# Computed mutants of a minibinder against a *Clonostachys* cupin domain

## The starting design

The target was a cupin domain-containing protein from *Clonostachys*, annotated as an (S)-ureidoglycine aminohydrolase; the sequence used may be one domain of it.

Target sequence: MPIEYKQGGFANQSAELPQVAPNVRAFMKDSLSSRSKVPLTAGYFRLEKDKKQSIVYEFDEVKCFIEGECTISDEVGTKVTVHAGDIVLFNNGTTATFQCESDSSALAFYCVQRSRM

The binder was a 67-residue minibinder.

Starting design: ERDYSVVLIQTEDVAMLVVYDDDDDDDDVTYFFVPAPPKLRIENNGDGTATIYLEVKGKIRRFRVRI

Here is the predicted structure of the unmutated complex.
Amino acid sequence: MPIEYKQGGFANQSAELPQVAPNVRAFMKDSLSSRSKVPLTAGYFRLEKDKKQSIVYEFDEVKCFIEGECTISDEVGTKVTVHAGDIVLFNNGTTATFQCESDSSALAFYCVQRSRM
Amino acid sequence: ERDYSVVLIQTEDVAMLVVYDDDDDDDDVTYFFVPAPPKLRIENNGDGTATIYLEVKGKIRRFRVRI
């Protein structure tokens, strides 16, 4: 199909995001992926307050924050606090550390240059 | 040196390693998103732990895990 459509508000998808491992409060799911040799994959990521998570990227990724407030730092000392509507680019090779600052979870849409998991 | 737990999820093209501390509900979690197969070597320490060496963009990341 030329257009692929995923119905469902991110509120529903954030509630359905699977836990990655026992005792790990990590919630993400790849939702759509293009079929090219170097695909784009889109999905959602949820981070709870008081959890700090680090992501080591070997792919380019863009996140757009939808809900909550998150502090993001990188390995060279860059530090930003992002809010709903803000966009962040994670270049291939970045180590990014995320800390949710809001009382409810922080939710982001992402688009990443890798195949679907 | 801390002992971590690790989960590896792998498809044909992508691998994700999730490294976290067993003792904890508030400790840091680290995710490695790398091309498959991951460039890793595992050394059994002989004491119920293993050392993982993961190459990411030419740099070696080393951590000890409980097995």

No binding was measured: the structures, and every effect on binding described here, are a model's predictions.

In the starting pose, the binder's third strand ran along a target strand. The backbones of Val29, Tyr31 and Phe33 hydrogen-bonded with target residues between Lys52 and Glu58. Phe33 reached the target's Met28, Ile55, Phe59 and Met117, while Tyr31 met Gln53 and Ile55. On the neighboring strands, Val14 lay against Phe59, Arg114, Ser115 and Met117, and Tyr20 touched Ala21 and Val24. A run of eight aspartates, Asp21 to Asp28, formed a loop near the target's Lys51 and Lys52. At the other edge, Val56 and Lys57 sat beside the target's Glu58.

Each mutant below was built on the incumbent, the best design so far, and compared with it.

## p.Lys57Glu

The first substitution fell in a loop. Lys57 lay against the target's Glu58 and Gly93, and hydrogen-bonded to Asn92 through its side chain and to Glu58 through its backbone.

Predicted binding was unchanged, so the starting design remained the incumbent. Glu57 kept the backbone hydrogen bond but placed a negative charge near the target's Glu58 and lost Asn92. The surviving backbone bond may have helped offset that.

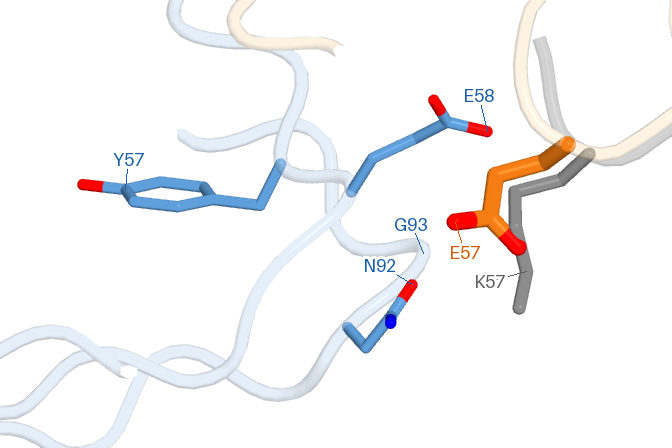
Close-up of p.Lys57Glu near the target's Glu58, Asn92 and Gly93, with the old side chain gray, the new one orange and target residues blue. Dashes in these pictures mark polar contacts in a single prediction; the text follows the consensus of the predictions, so the two can differ.

## p.Asp28Ser

Asp28, the last of the loop aspartates, contacted the target's Lys52 and formed a salt bridge with it.

This mutant was predicted to stabilize the complex and became the incumbent, carrying Ser28. The salt bridge was gone, though Ser28 still touched Lys52, and Ile9, Met16 and Val18 picked up contacts with the target's Val20 or Ala21. Since a favorable charge pair was lost, the gain may reflect less repulsion within the crowded aspartate loop.

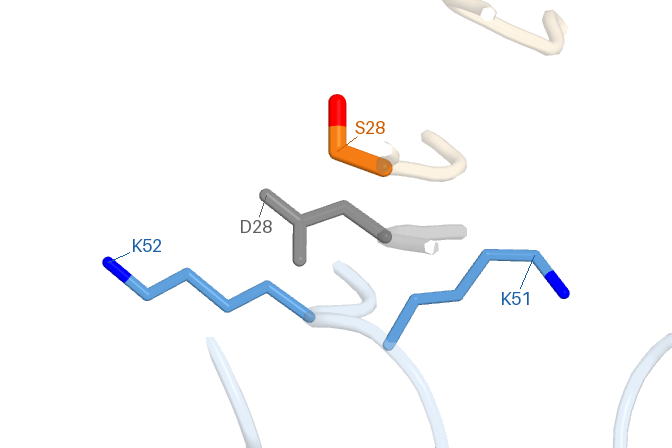
Close-up of p.Asp28Ser beside the target's Lys51 and Lys52.

## p.Lys57Gln

In the new incumbent, the Lys57 side chain formed a salt bridge with the target's Glu58 and hydrogen-bonded to its backbone.

The model saw no change in binding, and the incumbent stayed. Gln57 gave up the salt bridge, but its side chain hydrogen-bonded to the backbones of the target's Tyr57, Gly93 and Thr94. These new polar contacts plausibly compensated for the lost charge pair.

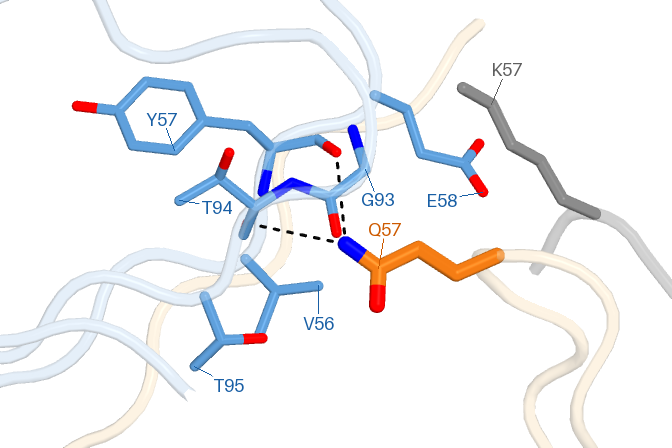
Close-up of p.Lys57Gln, the old binder laid onto the new pose, with the target's Val56, Tyr57, Glu58, Gly93, Thr94 and Thr95.

## p.Thr11Ile

Thr11, in a loop, rested against the target's Met117.

Predicted binding was reduced, and the incumbent kept Thr11. Ile11 still met Met117, while Phe33 lost its contact with the target's Arg114. The direct contact does not explain the loss; one possibility is that a greasy side chain suits this loop less well than a polar one.

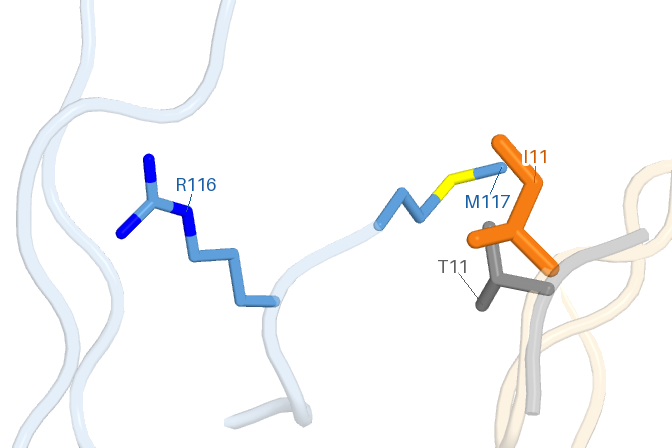
Close-up of p.Thr11Ile near the target's Arg116 and Met117.

## p.Phe33His

Phe33, in the central strand, contacted the target's Met28, Ile55, Phe59, Arg114 and Met117.

The substitution left predicted binding level with the incumbent, which was retained. His33 touched only Phe59 and Arg114, but it hydrogen-bonded to Arg114, and its backbone bonded with Val56 and Glu58. The smaller, more polar ring may have traded greasy contact for hydrogen bonding.

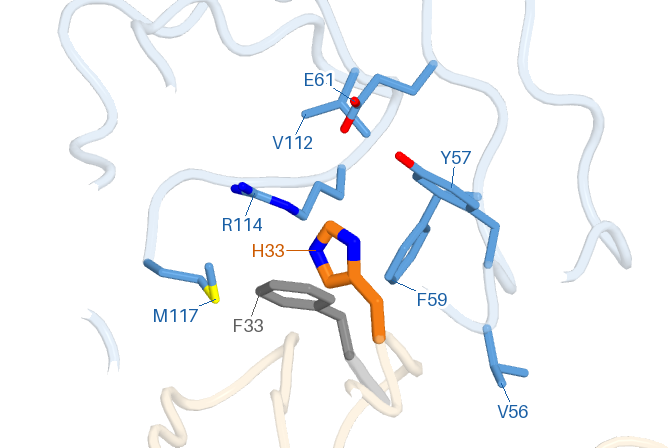
Close-up of p.Phe33His with the target's Val56, Tyr57, Phe59, Glu61, Val112, Arg114 and Met117.

## p.Val56Thr

Val56, on the binder's fifth strand, lay against the target's Glu58, offering a greasy side chain to a charged one.

Here came a predicted gain, and Thr56 joined Ser28 in the incumbent. Thr56 kept the contact and added a hydrogen bond to Glu58, although neighboring Lys57 lost its salt bridge to the same residue. A polar side chain probably suits Glu58 better than a purely greasy one.

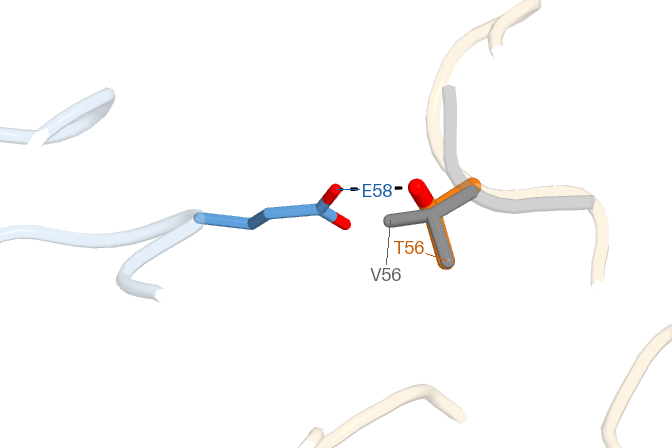
Close-up of p.Val56Thr beside the target's Glu58.

## p.Tyr31Gln

Tyr31, in the middle of the third strand, lay against the target's Val20, Gln53 and Ile55, hydrogen-bonded to Gln53, and paired through its backbone with Ser54 and Val56.

The mutant was predicted to destabilize the complex by a large margin, so Tyr31 stayed. Gln31 preserved the hydrogen bond to Gln53, the backbone pairing and contact with Val20 and Ile55. Nearby, Val29 lost its backbone pairing with Lys52. The missing aromatic bulk is the likeliest cause.

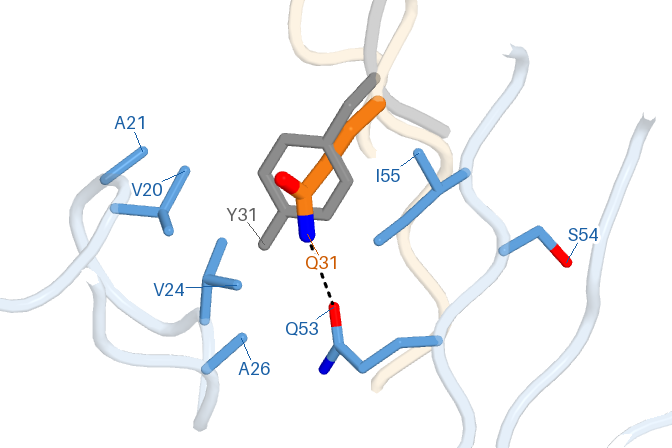
Close-up of p.Tyr31Gln with the target's Val20, Ala21, Val24, Ala26, Gln53, Ser54 and Ile55.

## p.Tyr20Arg

Tyr20, on the second strand, hydrogen-bonded through its side chain to the backbone of the target's Pro22.

A predicted loss followed, and the incumbent was unchanged. Arg20 bonded instead to the backbone of Asn23, while Asp27 and Val29 both lost contact with the target's Lys51. One hydrogen bond had replaced another, so the loss may come from exchanging an aromatic ring for a charged, flexible chain.

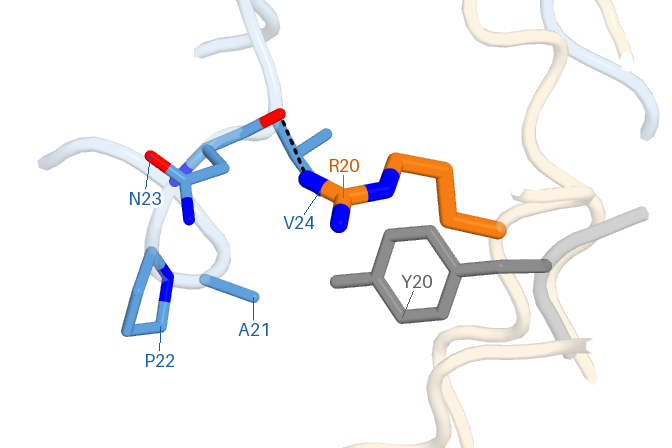
Close-up of p.Tyr20Arg near the target's Ala21, Pro22, Asn23 and Val24.

## p.Val14Met with p.Asp27Gln

Two substitutions were made together. Val14, on the second strand, touched the target's Ser115 and Met117; Asp27, in the acidic loop, lay against Lys51.

Predicted binding was improved, and the incumbent now carried Met14, Gln27, Ser28 and Thr56. Met14 reached Arg114, Ser115, Arg116 and Met117, whereas Gln27 only grazed Lys51. The longer Met14 side chain could account for the wider contact, but the pair does not show which substitution brought the gain.

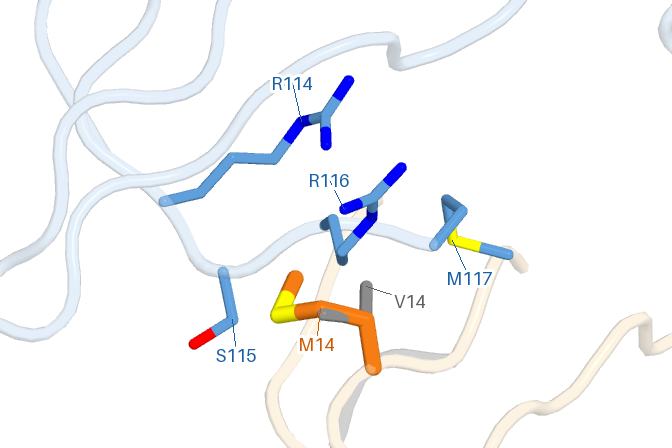
Close-up of p.Val14Met with the target's Arg114, Ser115, Arg116 and Met117.

## p.Met14Phe

This substitution put an aromatic ring in place of Met14, which spanned the target's Arg114, Ser115, Arg116 and Met117.

The model predicted weaker binding, so Met14 was kept. Phe14 gained Phe59 but lost Ser115 and Arg116, and Phe33 lost Arg114. A stiff ring may follow this stretch less well than a flexible methionine.

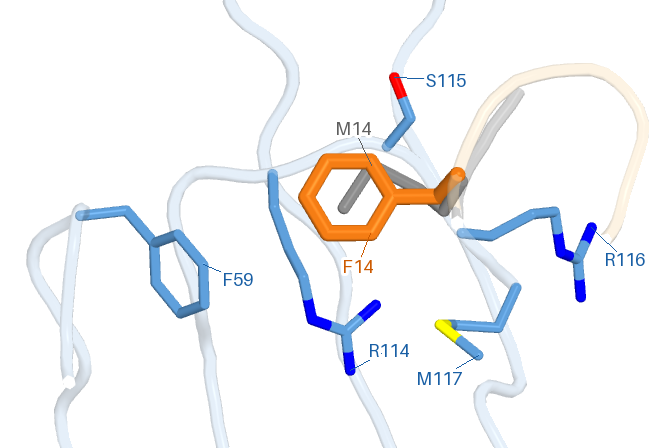
Close-up of p.Met14Phe with the target's Phe59, Arg114, Ser115, Arg116 and Met117.

## p.Phe32Trp

Phe32, on the third strand, contacted the target's Val56.

The larger ring was predicted to destabilize the complex, and the incumbent held. Trp32 still met Val56, and the binder's Arg61 even gained a salt bridge with the target's Glu58. These contacts do not explain the loss, though the added size may have been hard to accommodate.

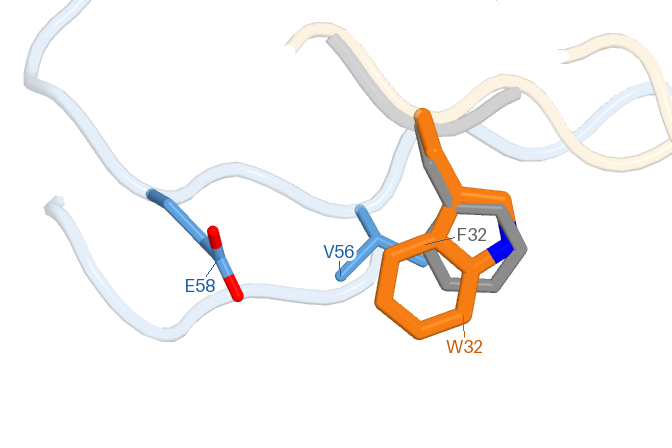
Close-up of p.Phe32Trp near the target's Val56 and Glu58.

## p.Thr11Ile with p.Phe33Leu

This mutant paired a substitution seen before with a new one. Thr11 touched the target's Met117; Phe33 touched Ile55, Phe59, Arg114 and Met117.

The predicted loss was large, and neither substitution was kept. Ile11 still met Met117, while Leu33 lost Ile55. Contacts made by Met14, Met16 and Val29 also thinned. Replacing the Phe33 ring may have contributed, as may Ile11, which had reduced predicted binding alone in an earlier incumbent; the pair cannot divide the blame.

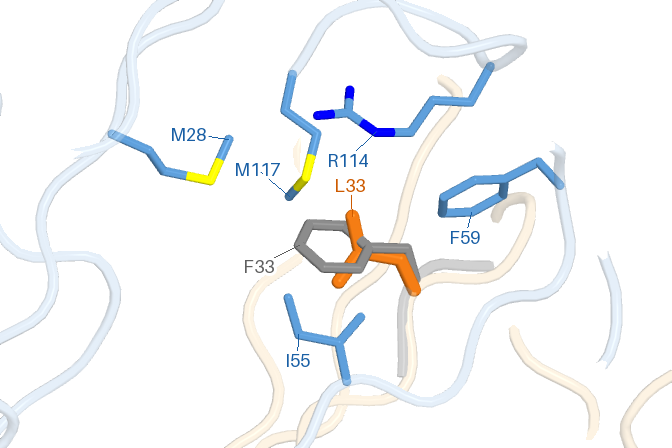
Close-up of p.Phe33Leu from the double mutant, with the target's Met28, Ile55, Phe59, Arg114 and Met117.

## p.Phe33Pro

Phe33 was replaced again, this time alone, from the same contacts with Ile55, Phe59, Arg114 and Met117.

Predicted binding held steady, and Phe33 remained in the incumbent. Pro33 kept Ile55 and Phe59 but lost Arg114 and Met117. The only new contact, from Asp13 to the target's Ser115, hardly explains why so much lost contact cost nothing.

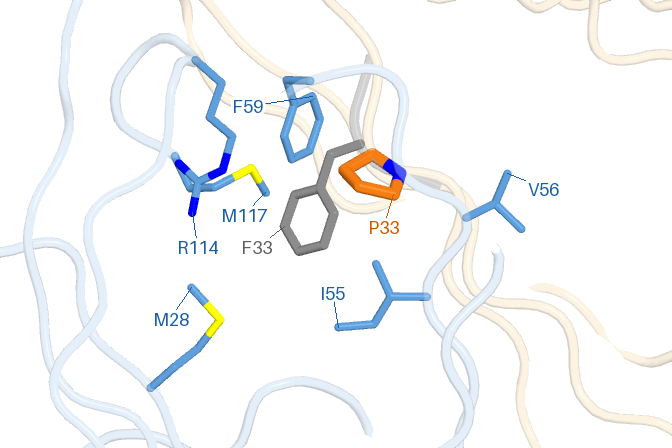
Close-up of p.Phe33Pro with the target's Met28, Ile55, Val56, Phe59, Arg114 and Met117.

## p.Thr11Lys

Thr11, still resting against the target's Met117, was exchanged for a longer, positively charged residue.

The model gave no meaningful difference, and the incumbent stood. Lys11 retained the contact with Met117. Like threonine, it has a polar end, which may be why this loop tolerated it.

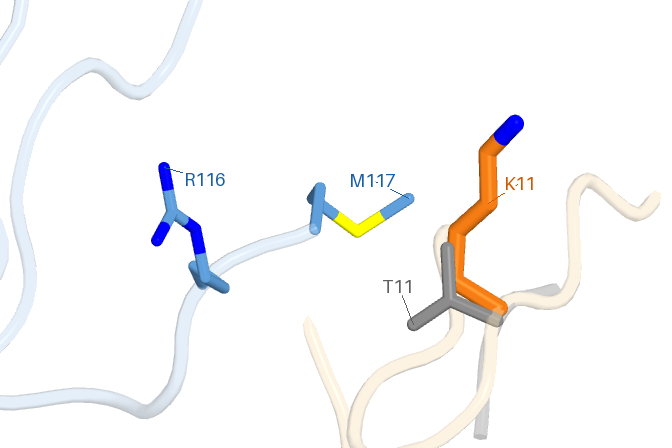
Close-up of p.Thr11Lys near the target's Arg116 and Met117.

## p.Phe33Leu

Here the leucine was tested without Ile11, replacing Phe33 and its contacts with Ile55, Phe59, Arg114 and Met117.

On its own it still brought a predicted loss, smaller than that of the earlier pair, and Phe33 stayed. Leu33 kept Arg114 and Met117 but lost Ile55 and Phe59, and Thr56 lost its hydrogen bond to Glu58. The contacts do not settle why leucine fared worse than proline.

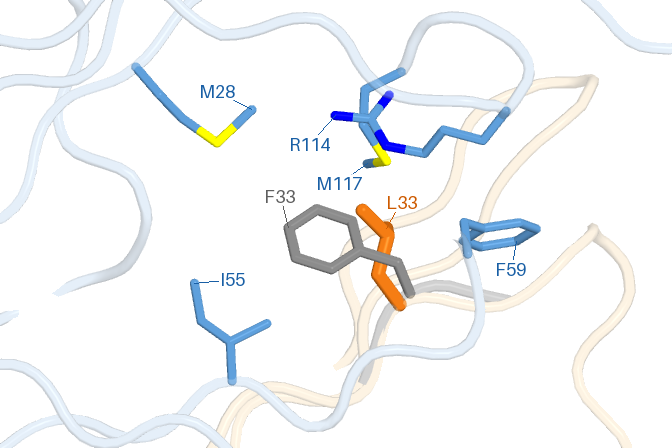
Close-up of p.Phe33Leu as a single substitution, with the target's Met28, Ile55, Phe59, Arg114 and Met117.

## p.Asp13Arg with p.Asp26Tyr

Both substitutions removed a loop aspartate. Asp13 skimmed the target's Ser115 and Arg116, and Asp26 came near Lys51.

The double mutant was predicted to destabilize the complex strongly, and both aspartates were kept. Arg13 lay against Ser115, while Tyr26 found no lasting contact. A positive charge at position 13, close to the target's own arginines, may have been unfavorable, but the two effects were not separated.

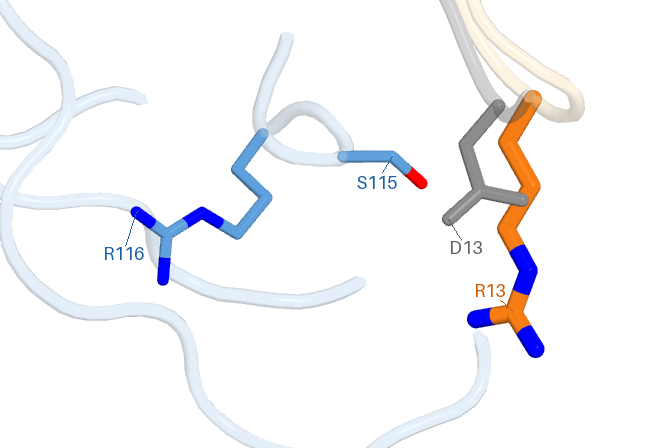
Close-up of p.Asp13Arg beside the target's Ser115 and Arg116.

## p.Lys57Pro

Lys57 now made only a simple contact with the target's Glu58.

Its replacement left predicted binding unchanged, and the incumbent was retained. Pro57 kept that contact, and the binder's Arg61 gained a salt bridge with Glu58. With so little lost, a neutral result is reasonable.

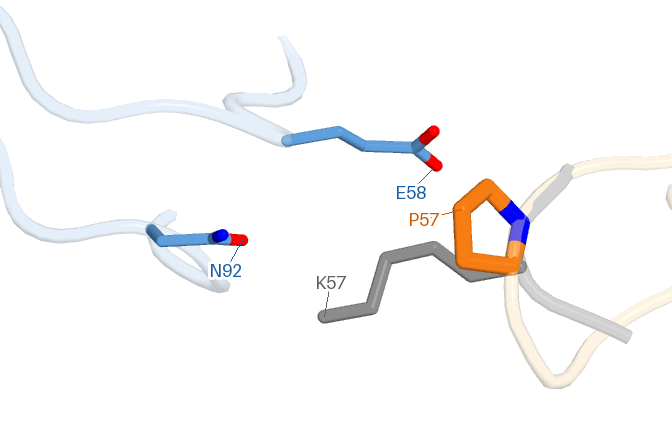
Close-up of p.Lys57Pro near the target's Glu58 and Asn92.

## p.Met14Thr with p.Thr56Val

Met14 covered the target's Arg114, Ser115, Arg116 and Met117, and Thr56 hydrogen-bonded to Glu58. The second substitution restored the starting residue.

Predicted binding was reduced, so Met14 and Thr56 stayed. Thr14 hydrogen-bonded to the backbones of Ser115 and Arg116 but otherwise touched only Met117, and Val56 lost the bond to Glu58. Less reach at one site and less polarity at the other could both matter; their shares are unknown.

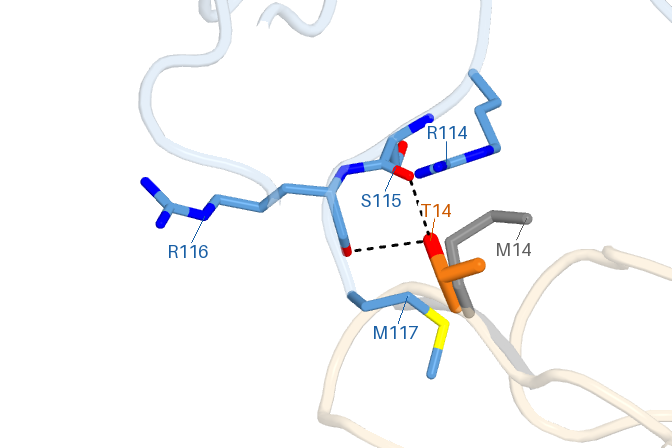
Close-up of p.Met14Thr with the target's Arg114, Ser115, Arg116 and Met117.

## p.Val29Arg with p.Phe33Arg

Two arginines entered the third strand. Val29 touched the target's Val24 and Lys51 and paired through its backbone with Lys52 and Ser54; Phe33 met Ile55, Phe59, Arg114 and Met117.

A large predicted loss resulted, and the incumbent was unchanged. Arg29 kept its backbone pairing and gained a salt bridge with Asp50, but sat near Lys51. Arg33 touched only Met28 and lay close to Arg114. Like charges facing each other may have contributed at both sites, though the pair was never split.

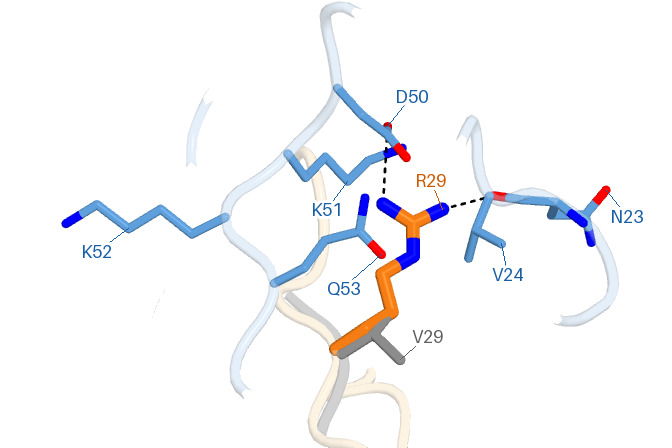
Close-up of p.Val29Arg with the target's Asn23, Val24, Asp50, Lys51, Lys52 and Gln53.

## The final design

The last incumbent was the best design overall, carrying p.Val14Met, p.Asp27Gln, p.Asp28Ser and p.Val56Thr. Its predicted binding was far better than that of the starting design, and the model placed its interface with confidence.

Final design: ERDYSVVLIQTEDMAMLVVYDDDDDDQSVTYFFVPAPPKLRIENNGDGTATIYLETKGKIRRFRVRI

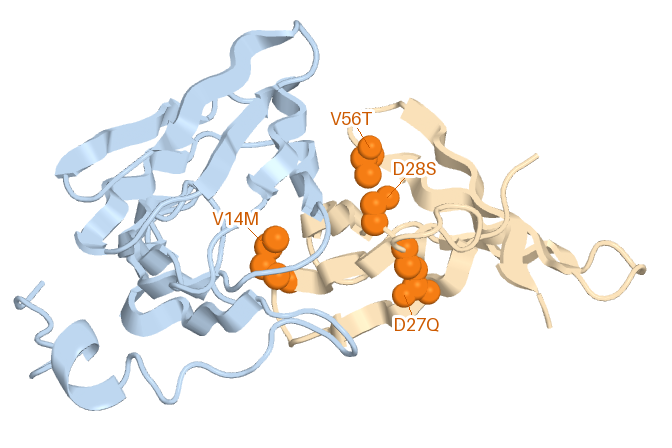
The whole final complex, target pale blue and binder pale orange, with the side chains that differ from the start as orange spheres.

## What this target wants from a binder

The predictions favor a central strand that pairs with the target from Lys52 to Val56 and carries aromatic residues. Tyr31 was the clearest need: glutamine kept its hydrogen bond yet cost a great deal. Phenylalanine was preferred to tryptophan at 32, and tyrosine to arginine at 20. Position 33 was less strict, accepting histidine or proline but not leucine; arginine there was tested only alongside Arg29, with a large loss.

Facing Arg114 to Met117, the predictions favor a long, flexible, greasy side chain at 14. Methionine arrived with Gln27, so its own share is uncertain, but phenylalanine alone was worse. At 11, threonine or lysine was preferred to isoleucine.

Beside Glu58, threonine at 56 was favored over valine, while position 57 tolerated every residue tried. Near Lys51 and Lys52, serine at 28 was favored over aspartate, even at the price of a salt bridge. That does not make every loop aspartate dispensable, since replacing Asp13 and Asp26 together was costly. The predictions also advise caution in placing arginines near the target's Lys51 and Arg114, although that warning rests on paired substitutions.